Researcher: A proline sits inside a helix at the binding site of our target, an antirestriction protein from unclassified Thioalkalivibrio.

The target sequence is: MTSCTEIDRSIHRNRVPDLERIQILPRYLGAHALTFENCVFDTLGTLADSYRGGFWEFYELSNGGFYMAPEQDRNLHVVVPGNGYEGEVSPDAAGIIACLFAFNAMAWRFRKDQHVNLYHWLRDYALDHDESGEILRVID

The starting minibinder is: MEITKEDAEELKEAIEFILRNKKKIPEGDPKHPHFEHYSLVLEYAVEQFLKDTEDEEIKKRLEEFLEILRN

Backbone model:
């Protein structure tokens, strides 16, 4: 029995099933669905010259957030010239990073509160991630 | 969620992106791993907006978008 004062603050991730993939980006991003996805792909391609493309999984977060990440085994070498970061991250962390950059760029470009909300919902998840140190250094 | 005129312009630009690149993006291109599904994604988005749209001008634009996407 959990104590009355203990509150579970965990943000849970759920993989989007294949049958729901068509609906997911419009659900979170509406008319900007494809703009977001292309921004994510362009961002990762810029940050990780070892990235070779491929299939991405979609994930929903229990706090209202969303992200996507490459489905692959190999880690990715990420370089961010602007802040001097260089390191290795998992495909999951790379996806989180690319999506954070994309949500931020979207919020700046389109000035929609939804993009700002999505950024912060994903950032909250990233704070408890096993690779939170690397993620936070990349997006600094 | 109610669509704006700005959203309709964004959808138009997305459709133009698909049409412009349909023959230029090779099958399996790693830079565009999900491109083959883009028409279906946009079709779903437009259908959802049509359910909520009361503006007749925007509704007409969305119906035209569907016709393009379904061809």
């Amino acid at each position: 029995m959990t104590s009355c004062t203990e509150i579970d603050r965990s943000i849970h991730r759920n993989r989007v099933p294949d049958l729901e993939r068509i609906q997911i980006l419009p659900r979170y991003l509406g008319a900007h669905a494809l703009t977001f996805e292309n921004c994510v792909f362009d961002t990762l391609g810029t940050l990780a010259d070892s990235y070779r493309g491929g299939f991405w999984e979609f994930y929903e977060l229990s706090n209202g957030g969303f992200y996507m990440a490459p489905e692959q085994d190999r880690n990715l070498h990420v370089v961010v010239p602007g802040n001097g970061y260089e390191g290795e991250v998992s495909p999951d962390a790379a996806g989180i990073i690319a999506c954070l950059f994309a949500f931020n760029a979207m919020a700046w470009r389109f000035r929609k509160d939804q993009h700002v909300n999505l950024y912060h919902w994903l950032r909250d998840y990233a704070l408890d991630h096993d690779e939170s140190g690397e993620i936070l250094r990349v997006i600094d | 969620m109610e669509i704006t005129k700005e959203d309709a312009e964004e959808l138009k630009e997305a459709i133009e992106f698909i049409l412009r690149n349909k023959k230029k993006i090779p099958e399996g291109d790693p830079k565009h791993p999900h491109f083959e599904h883009y028409s279906l994604v946009l079709e779903y988005a437009v259908e959802q907006f049509l359910k909520d749209t009361e503006d007749e001008e925007i509704k007409k634009r969305l119906e035209e978008f569907l016709e393009i996407l379904r061809n």

How do they meet?

Modeller: The binder's second helix lies across that proline, the target's P26, and its neighbours I22 and L34. The first helix reaches the target's A31, H32, F110 and K112. Every structure and binding outcome here is computed, with nothing measured. Mutations are always the binder's, and each design is compared with the current lead, initially the starting sequence.

Researcher: I'm worried E10I/A14D/H34K/Y44R might wreck binding. Should I be?

Modeller: Yes, binding is predicted to worsen greatly, with no reliable pose. The binder's H34, in the second helix, hydrogen-bonds to the target's R21, E37 and W56 backbone and rests against aromatic rings. Lysine probably cannot reproduce that, though the other mutations may share the blame.

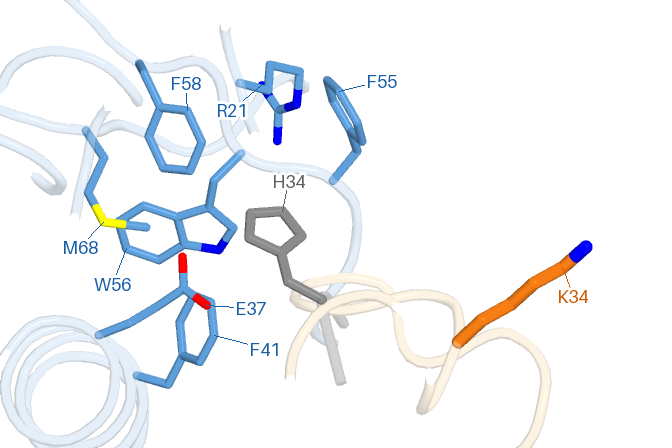
H34K overlaid on the earlier pose near the target's R21, E37 and W56, with old side chain gray, new orange and target blue. These views use one predicted model apiece and draw its polar contacts as dashes; some don't hold up in repeat predictions, and the text doesn't count them.

Researcher: In the model, does F17G/P30A/P33F tighten or loosen the complex?

Modeller: It loosens the modelled complex severely, leaving the placement uncertain. The binder's P30 and P33 originally touch the target's G53, and F41 and G54, respectively. Losing rigid prolines around the second helix's start, while putting glycine in the first, may destabilise the fold.

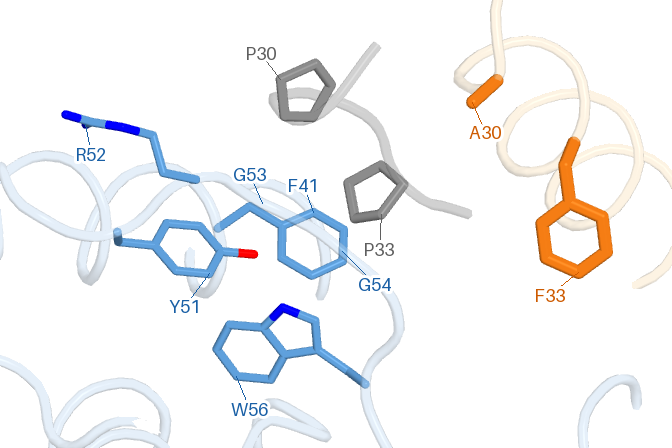
P33F and P30A overlaid on the earlier pose near the target's F41, G53 and G54.

Researcher: What's H37R/V41I/Y44I/F49Y likely to do to binding?

Modeller: Likely enhance it, so this becomes the current lead. All lie in the second helix, and the pose shifts. The binder's R37 trades histidine's contact with the target's I22 for a salt bridge to its E37. I41 keeps the target's I22, P26 and L34 covered, while I44 adds I22 to tyrosine's partners, Q23 and P26. Y49's new hydroxyl allows a hydrogen bond to the target's A31 backbone. Any of these could contribute.

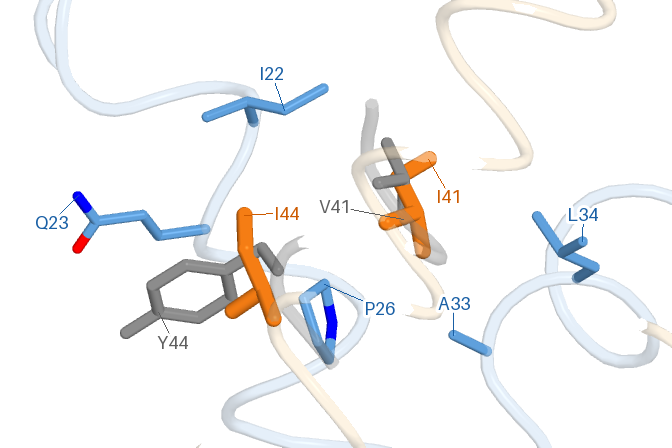
V41I and Y44I beside the target's I22, Q23, P26 and L34.

Researcher: Does P33K/R37Y/Q48L/R61A favour binding or disfavour it?

Modeller: Neither, the prediction suggests. Y37 replaces the salt bridge with a hydrogen bond to the target's E37 and packing against its I22. L48, in the second helix, gives up a hydrogen bond to the target's P26 backbone but touches P26 and R27. These look like even trades. Binder positions 33 and 61 make no lasting contact.

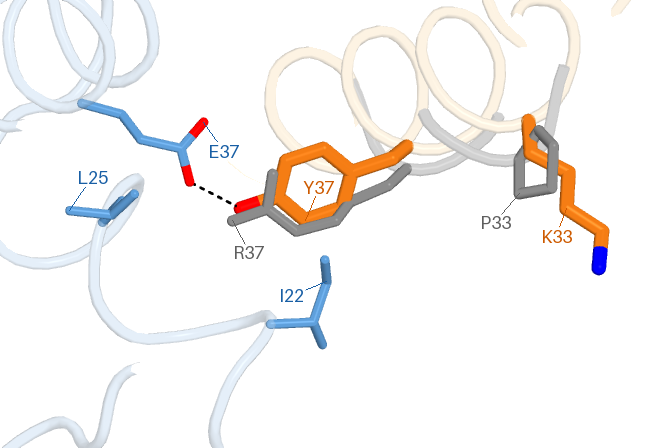
R37Y and P33K with the target's I22, L25 and E37.

Researcher: Will the target be bound less tightly after R37Y/Y38W/I44V/A45G?

Modeller: Yes, far less tightly in the prediction, which finds no convincing pose. R37Y has just been tolerated, so I suspect the others. Tryptophan may crowd the target's L34, valine offers its I22 and P26 less surface, and glycine can weaken the helix facing its G30.

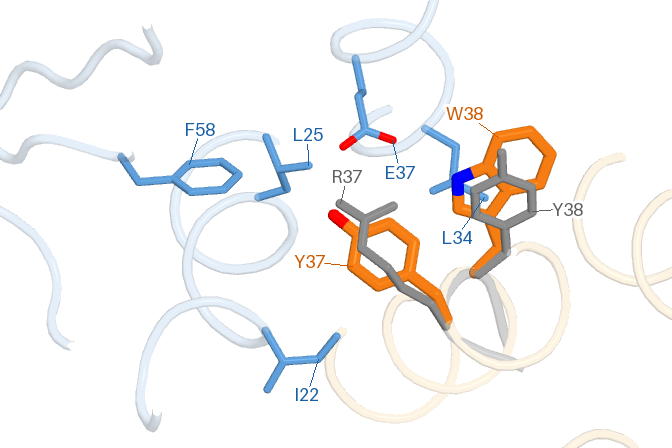
R37Y and Y38W overlaid on the earlier pose near the target's I22, L34 and E37.

Researcher: Should I worry about L11F/R37L/Y38M/L42I?

Modeller: Yes, predicted binding falls sharply, and no dependable pose emerges. Leucine cannot pair with the target's E37. The first helix's L11 sits against the target's A31, where phenylalanine may not fit, and both Y38M and L42I alter the surface meeting its L34.

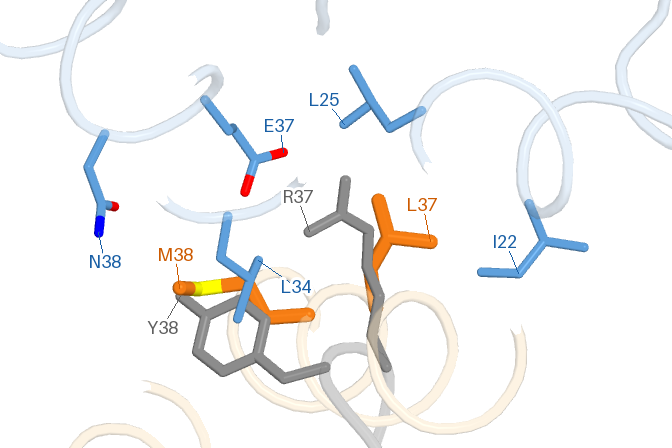
R37L and Y38M near the target's I22, L34 and E37.

Researcher: Does M1W/D7K/I44F tighten or loosen the modelled complex?

Modeller: It loosens it greatly, beyond confident placement. In the lead, the first helix's D7 hydrogen-bonds to the target's H32 and pairs with its K112, which lysine would presumably repel. The other mutations add bulky rings at positions facing the target's G30 and P26.

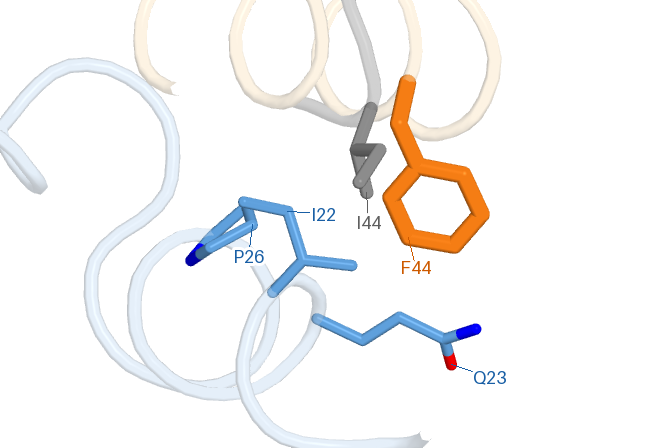
I44F overlaid on the earlier pose near the target's I22, Q23 and P26.

Researcher: What's the likely effect of E10G/L11A/I18F?

Modeller: Likely much weaker binding. The binder's E10 hydrogen-bonds to the target's T35 and touches its A31, H32 and F110, whereas glycine only grazes A31 and H32. The binder's A11 scarcely reaches the target, and F18 makes no stable contact. The first helix seems to lose its grip.

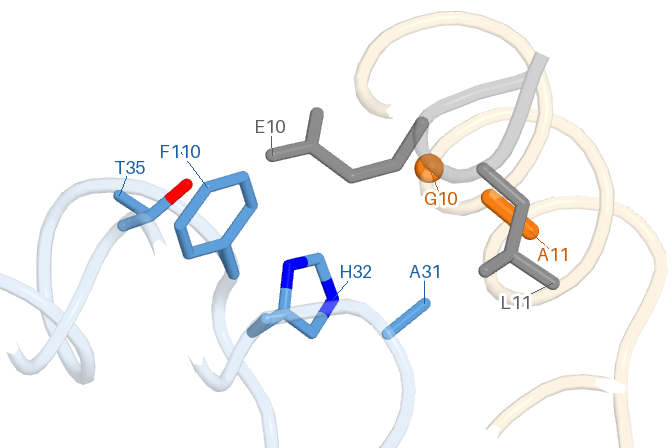
E10G and L11A near the target's A31, H32, T35 and F110.

Researcher: Is binding favoured or disfavoured by E10F/R37K/A45N/Y49T?

Modeller: Strongly disfavoured, by prediction, and the pose is unresolved. Threonine is probably too short to replace Y49 against the target's G30 and A31, and asparagine may crowd G30. K37 keeps the charge but has less reach than arginine, while F10 removes the hydrogen-bonding carboxylate.

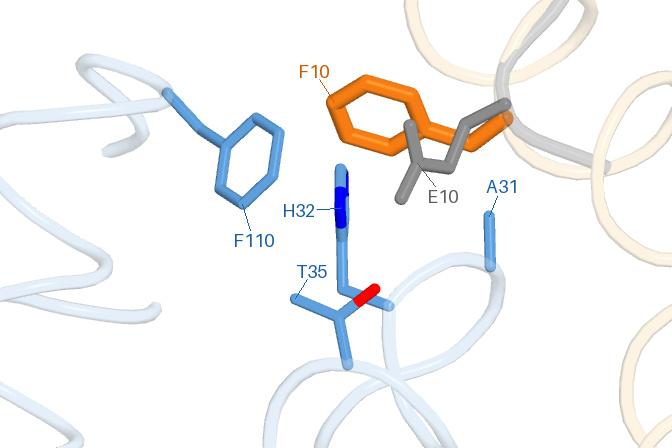
E10F overlaid on the earlier pose near the target's A31, H32 and F110.

Researcher: Will E10I/R37Y/Q48L leave the target less tightly bound?

Modeller: No, about equally tightly in the model. I10 still touches the target's A31 and H32 but loses F110 and the hydrogen bond to T35, so that bond appears dispensable. Y37 and L48 make much the same exchanges as before.

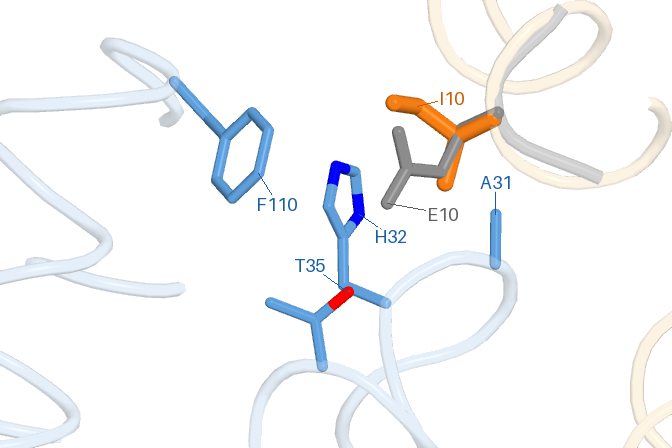
E10I near the target's A31, H32, T35 and F110.

Researcher: Could E10D/R37S/L40F/Q48R wreck binding?

Modeller: Yes, it is predicted to worsen greatly. S37 loses the salt bridge, and R48 brings positive charge close to the target's R27; both plausibly hurt. D10 hydrogen-bonds to the target's H32 instead of T35, and F40, like leucine, contacts its I22.

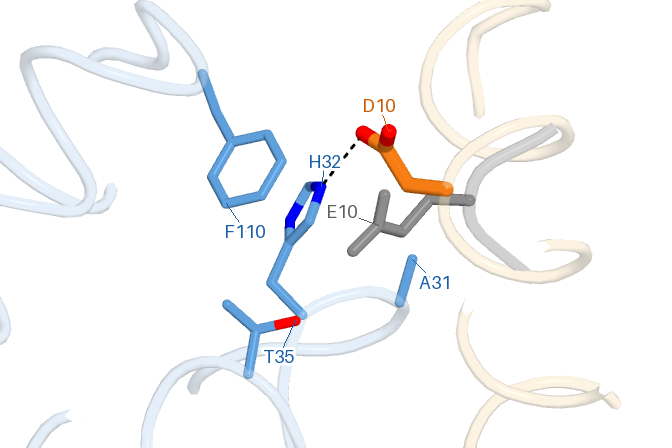
E10D near the target's H32, T35 and F110.

Researcher: In the model, is the complex tighter or looser with E10I/L40E/E43I?

Modeller: Neither; the modelled strength is about unchanged. I10 keeps glutamate's packing partners without its hydrogen bond. The binder's E40 still touches the target's I22, suggesting that this second-helix position tolerates charge. Position 43 stays out of contact.

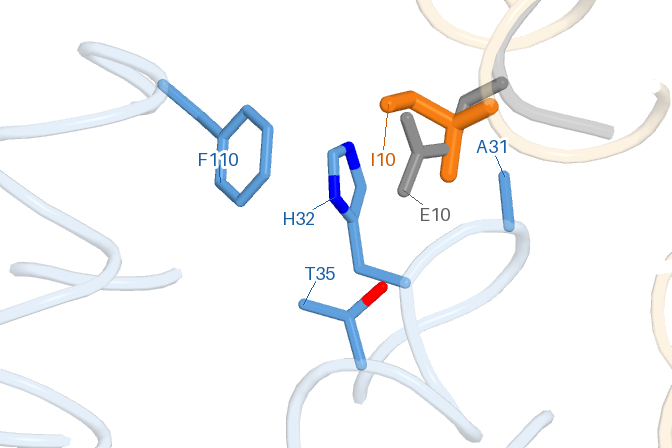
E10I beside the target's A31, H32 and F110.

Researcher: What's E10D/I41M/A45M likely to do?

Modeller: Likely diminish binding severely, with no trustworthy pose. Flexible methionine may fit the target's I22, P26 and L34 less well than branched isoleucine, and could be too large opposite its G30. The shortened acid at position 10 is another suspect.

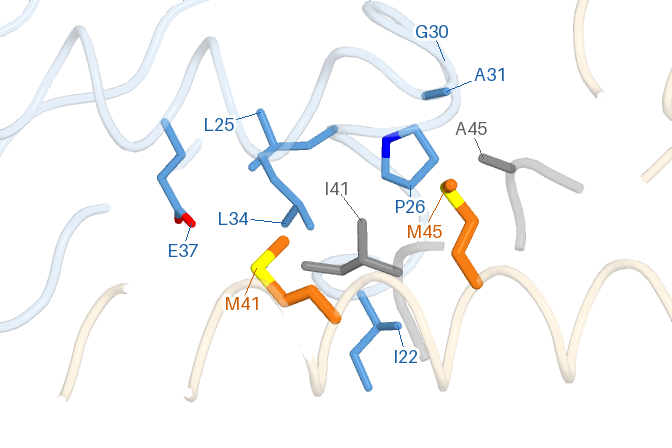
I41M and A45M near the target's I22, P26, G30 and L34.

Researcher: Does D7H/E10I/R37N/A45Q favour binding or disfavour it?

Modeller: The prediction disfavours it heavily and gives no settled pose. The binder loses the charges that pair with the target's K112 and E37, and gains bulk opposite its G30. E10I, tolerated elsewhere, is the least likely cause.

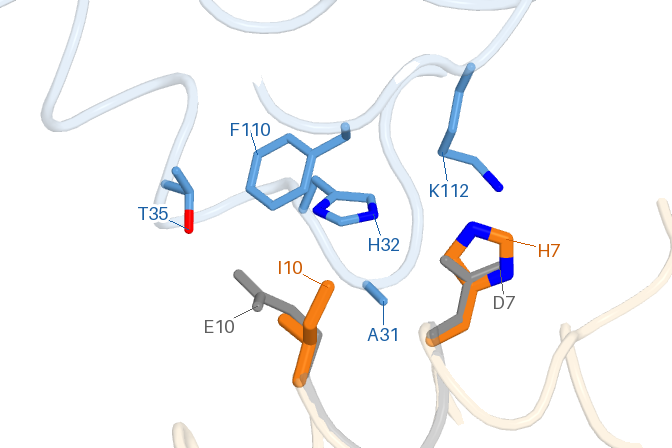
E10I and D7H overlaid on the earlier pose near the target's H32, F110 and K112.

Researcher: Will the target be held less tightly after L11M/Y38P/I41L/I44V?

Modeller: Yes, much less tightly, according to the model. Each replacement keeps its predecessor's partners, so those contacts explain little. However, the pose shifts and the binder's D7 loses its bond to the target's H32. Proline may distort the second helix.

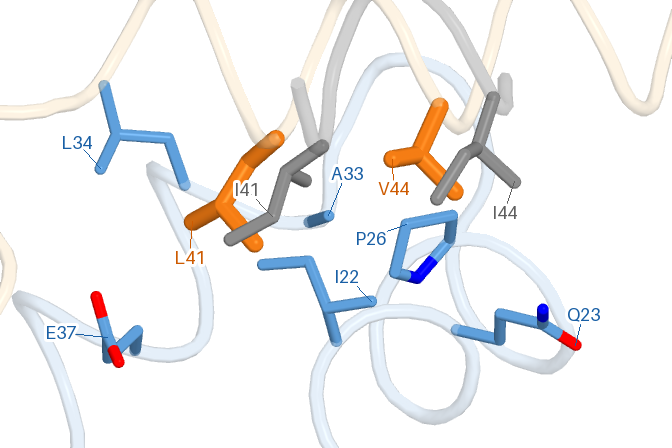
I41L and I44V beside the target's I22, P26 and L34.

Researcher: I'm worried about E10I/A14D/K31E. Should I be?

Modeller: No, it is predicted to enhance binding and becomes the current lead. I10 now touches only the target's F110. D14, in the first helix, reaches the target's L34, where alanine had no lasting contact. The binder's E31 stays off the interface. Since designs with E10I have not gained before, A14D or K31E may matter, but neither is isolated, and an aspartate against leucine is no obvious explanation.

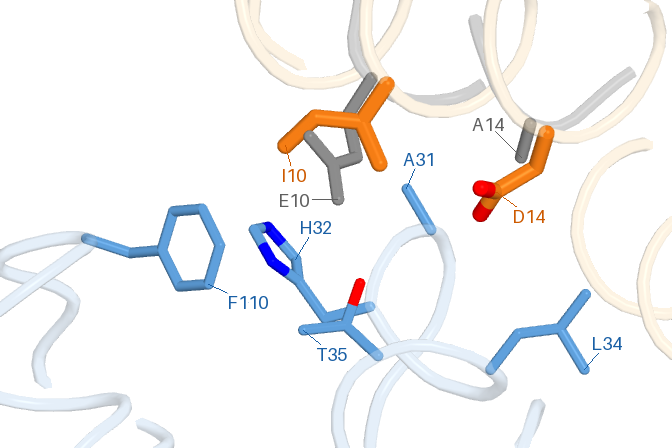
E10I and A14D near the target's L34 and F110.

Researcher: Does I10L/L11F/R37N/A45Y tighten or loosen the computed complex?

Modeller: It loosens it drastically, with no credible pose. Large rings replace side chains that sit against the target's small G30 and A31, probably forcing the surfaces apart. N37 also forfeits the salt bridge, while L10 reshapes the side chain facing the target's F110.

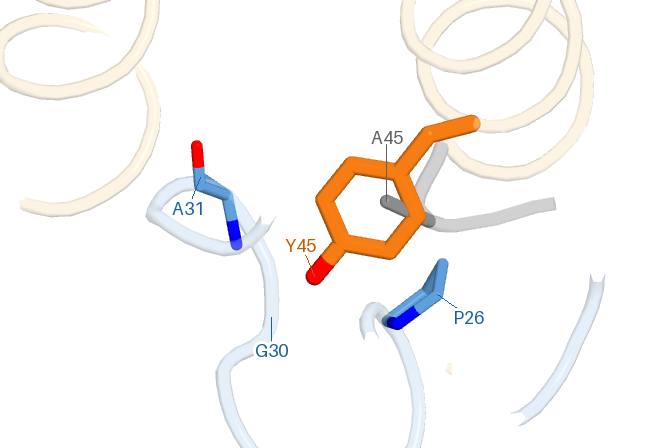
A45Y near the target's P26, G30 and A31.

Researcher: What's R20K/I58Y/R61E likely to do to binding?

Modeller: Likely diminish it. These positions, in the first and third helices, make no sustained target contact before or after. The binder's D7, D14 and A45 lose their contacts with the target's H32, L34 and G30, respectively, so the effect may be indirect.

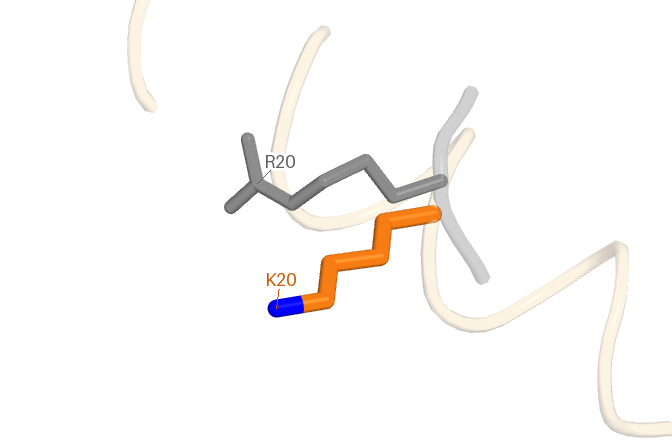
R20K, with no target residue close enough to draw.

Researcher: Does I25V/Y38M/Q48L favour binding or disfavour it?

Modeller: Neither, it seems from the prediction. M38 keeps tyrosine's contact with the target's L34, so a ring appears unnecessary there. L48 again swaps a backbone hydrogen bond for packing on the target's P26 and R27. The binder's V25, in a loop, stays clear.

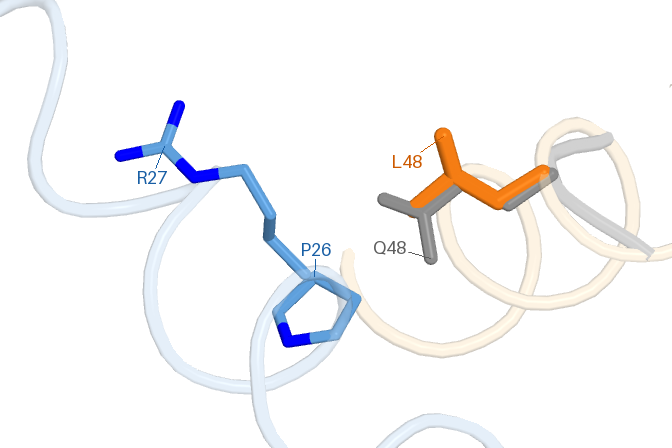
Q48L beside the target's P26 and R27.

Researcher: Which design comes out best overall?

Modeller: The one combining H37R/V41I/Y44I/F49Y with E10I/A14D/K31E. It has a confidently modelled interface and is predicted to bind far better than the start.

Its sequence is: MEITKEDAEILKEDIEFILRNKKKIPEGDPEHPHFERYSLILEIAVEQYLKDTEDEEIKKRLEEFLEILRN

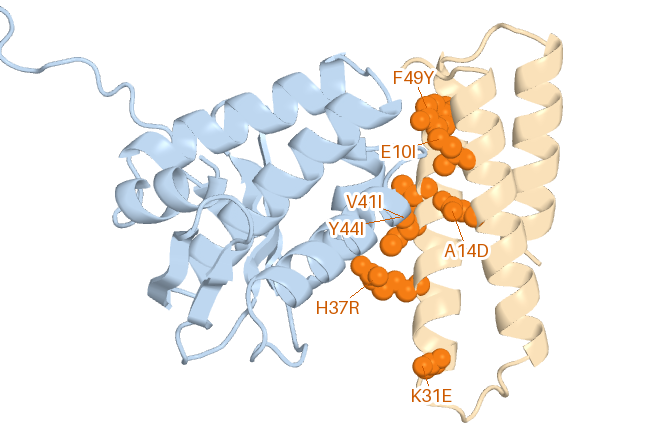
The final complex, with target pale blue, binder pale orange and side chains that differ from the start as orange spheres.

Researcher: So what does this target want from a binder?

Modeller: The predictions favour a close hydrophobic fit over the target's I22, P26 and L34, with isoleucines at binder positions 41 and 44, leucine at 42, and tyrosine or methionine at 38. Facing the target's G30 and A31, they favour the binder's small A45, its L11, and Y49 with its backbone hydrogen bond.

Around that patch, they favour the binder's D7 for the target's K112 and H32, and arginine or tyrosine at 37 to engage the target's E37. Isoleucine at 10 and aspartate at 14 suit the best design, while 40 and 48 allow some variety.

The predictions argue against bulk opposite the target's G30, positive charge near its K112 or R27, and glycine or proline within the contacting stretches of helix. Because the mutations come in groups, each of these preferences remains an inference.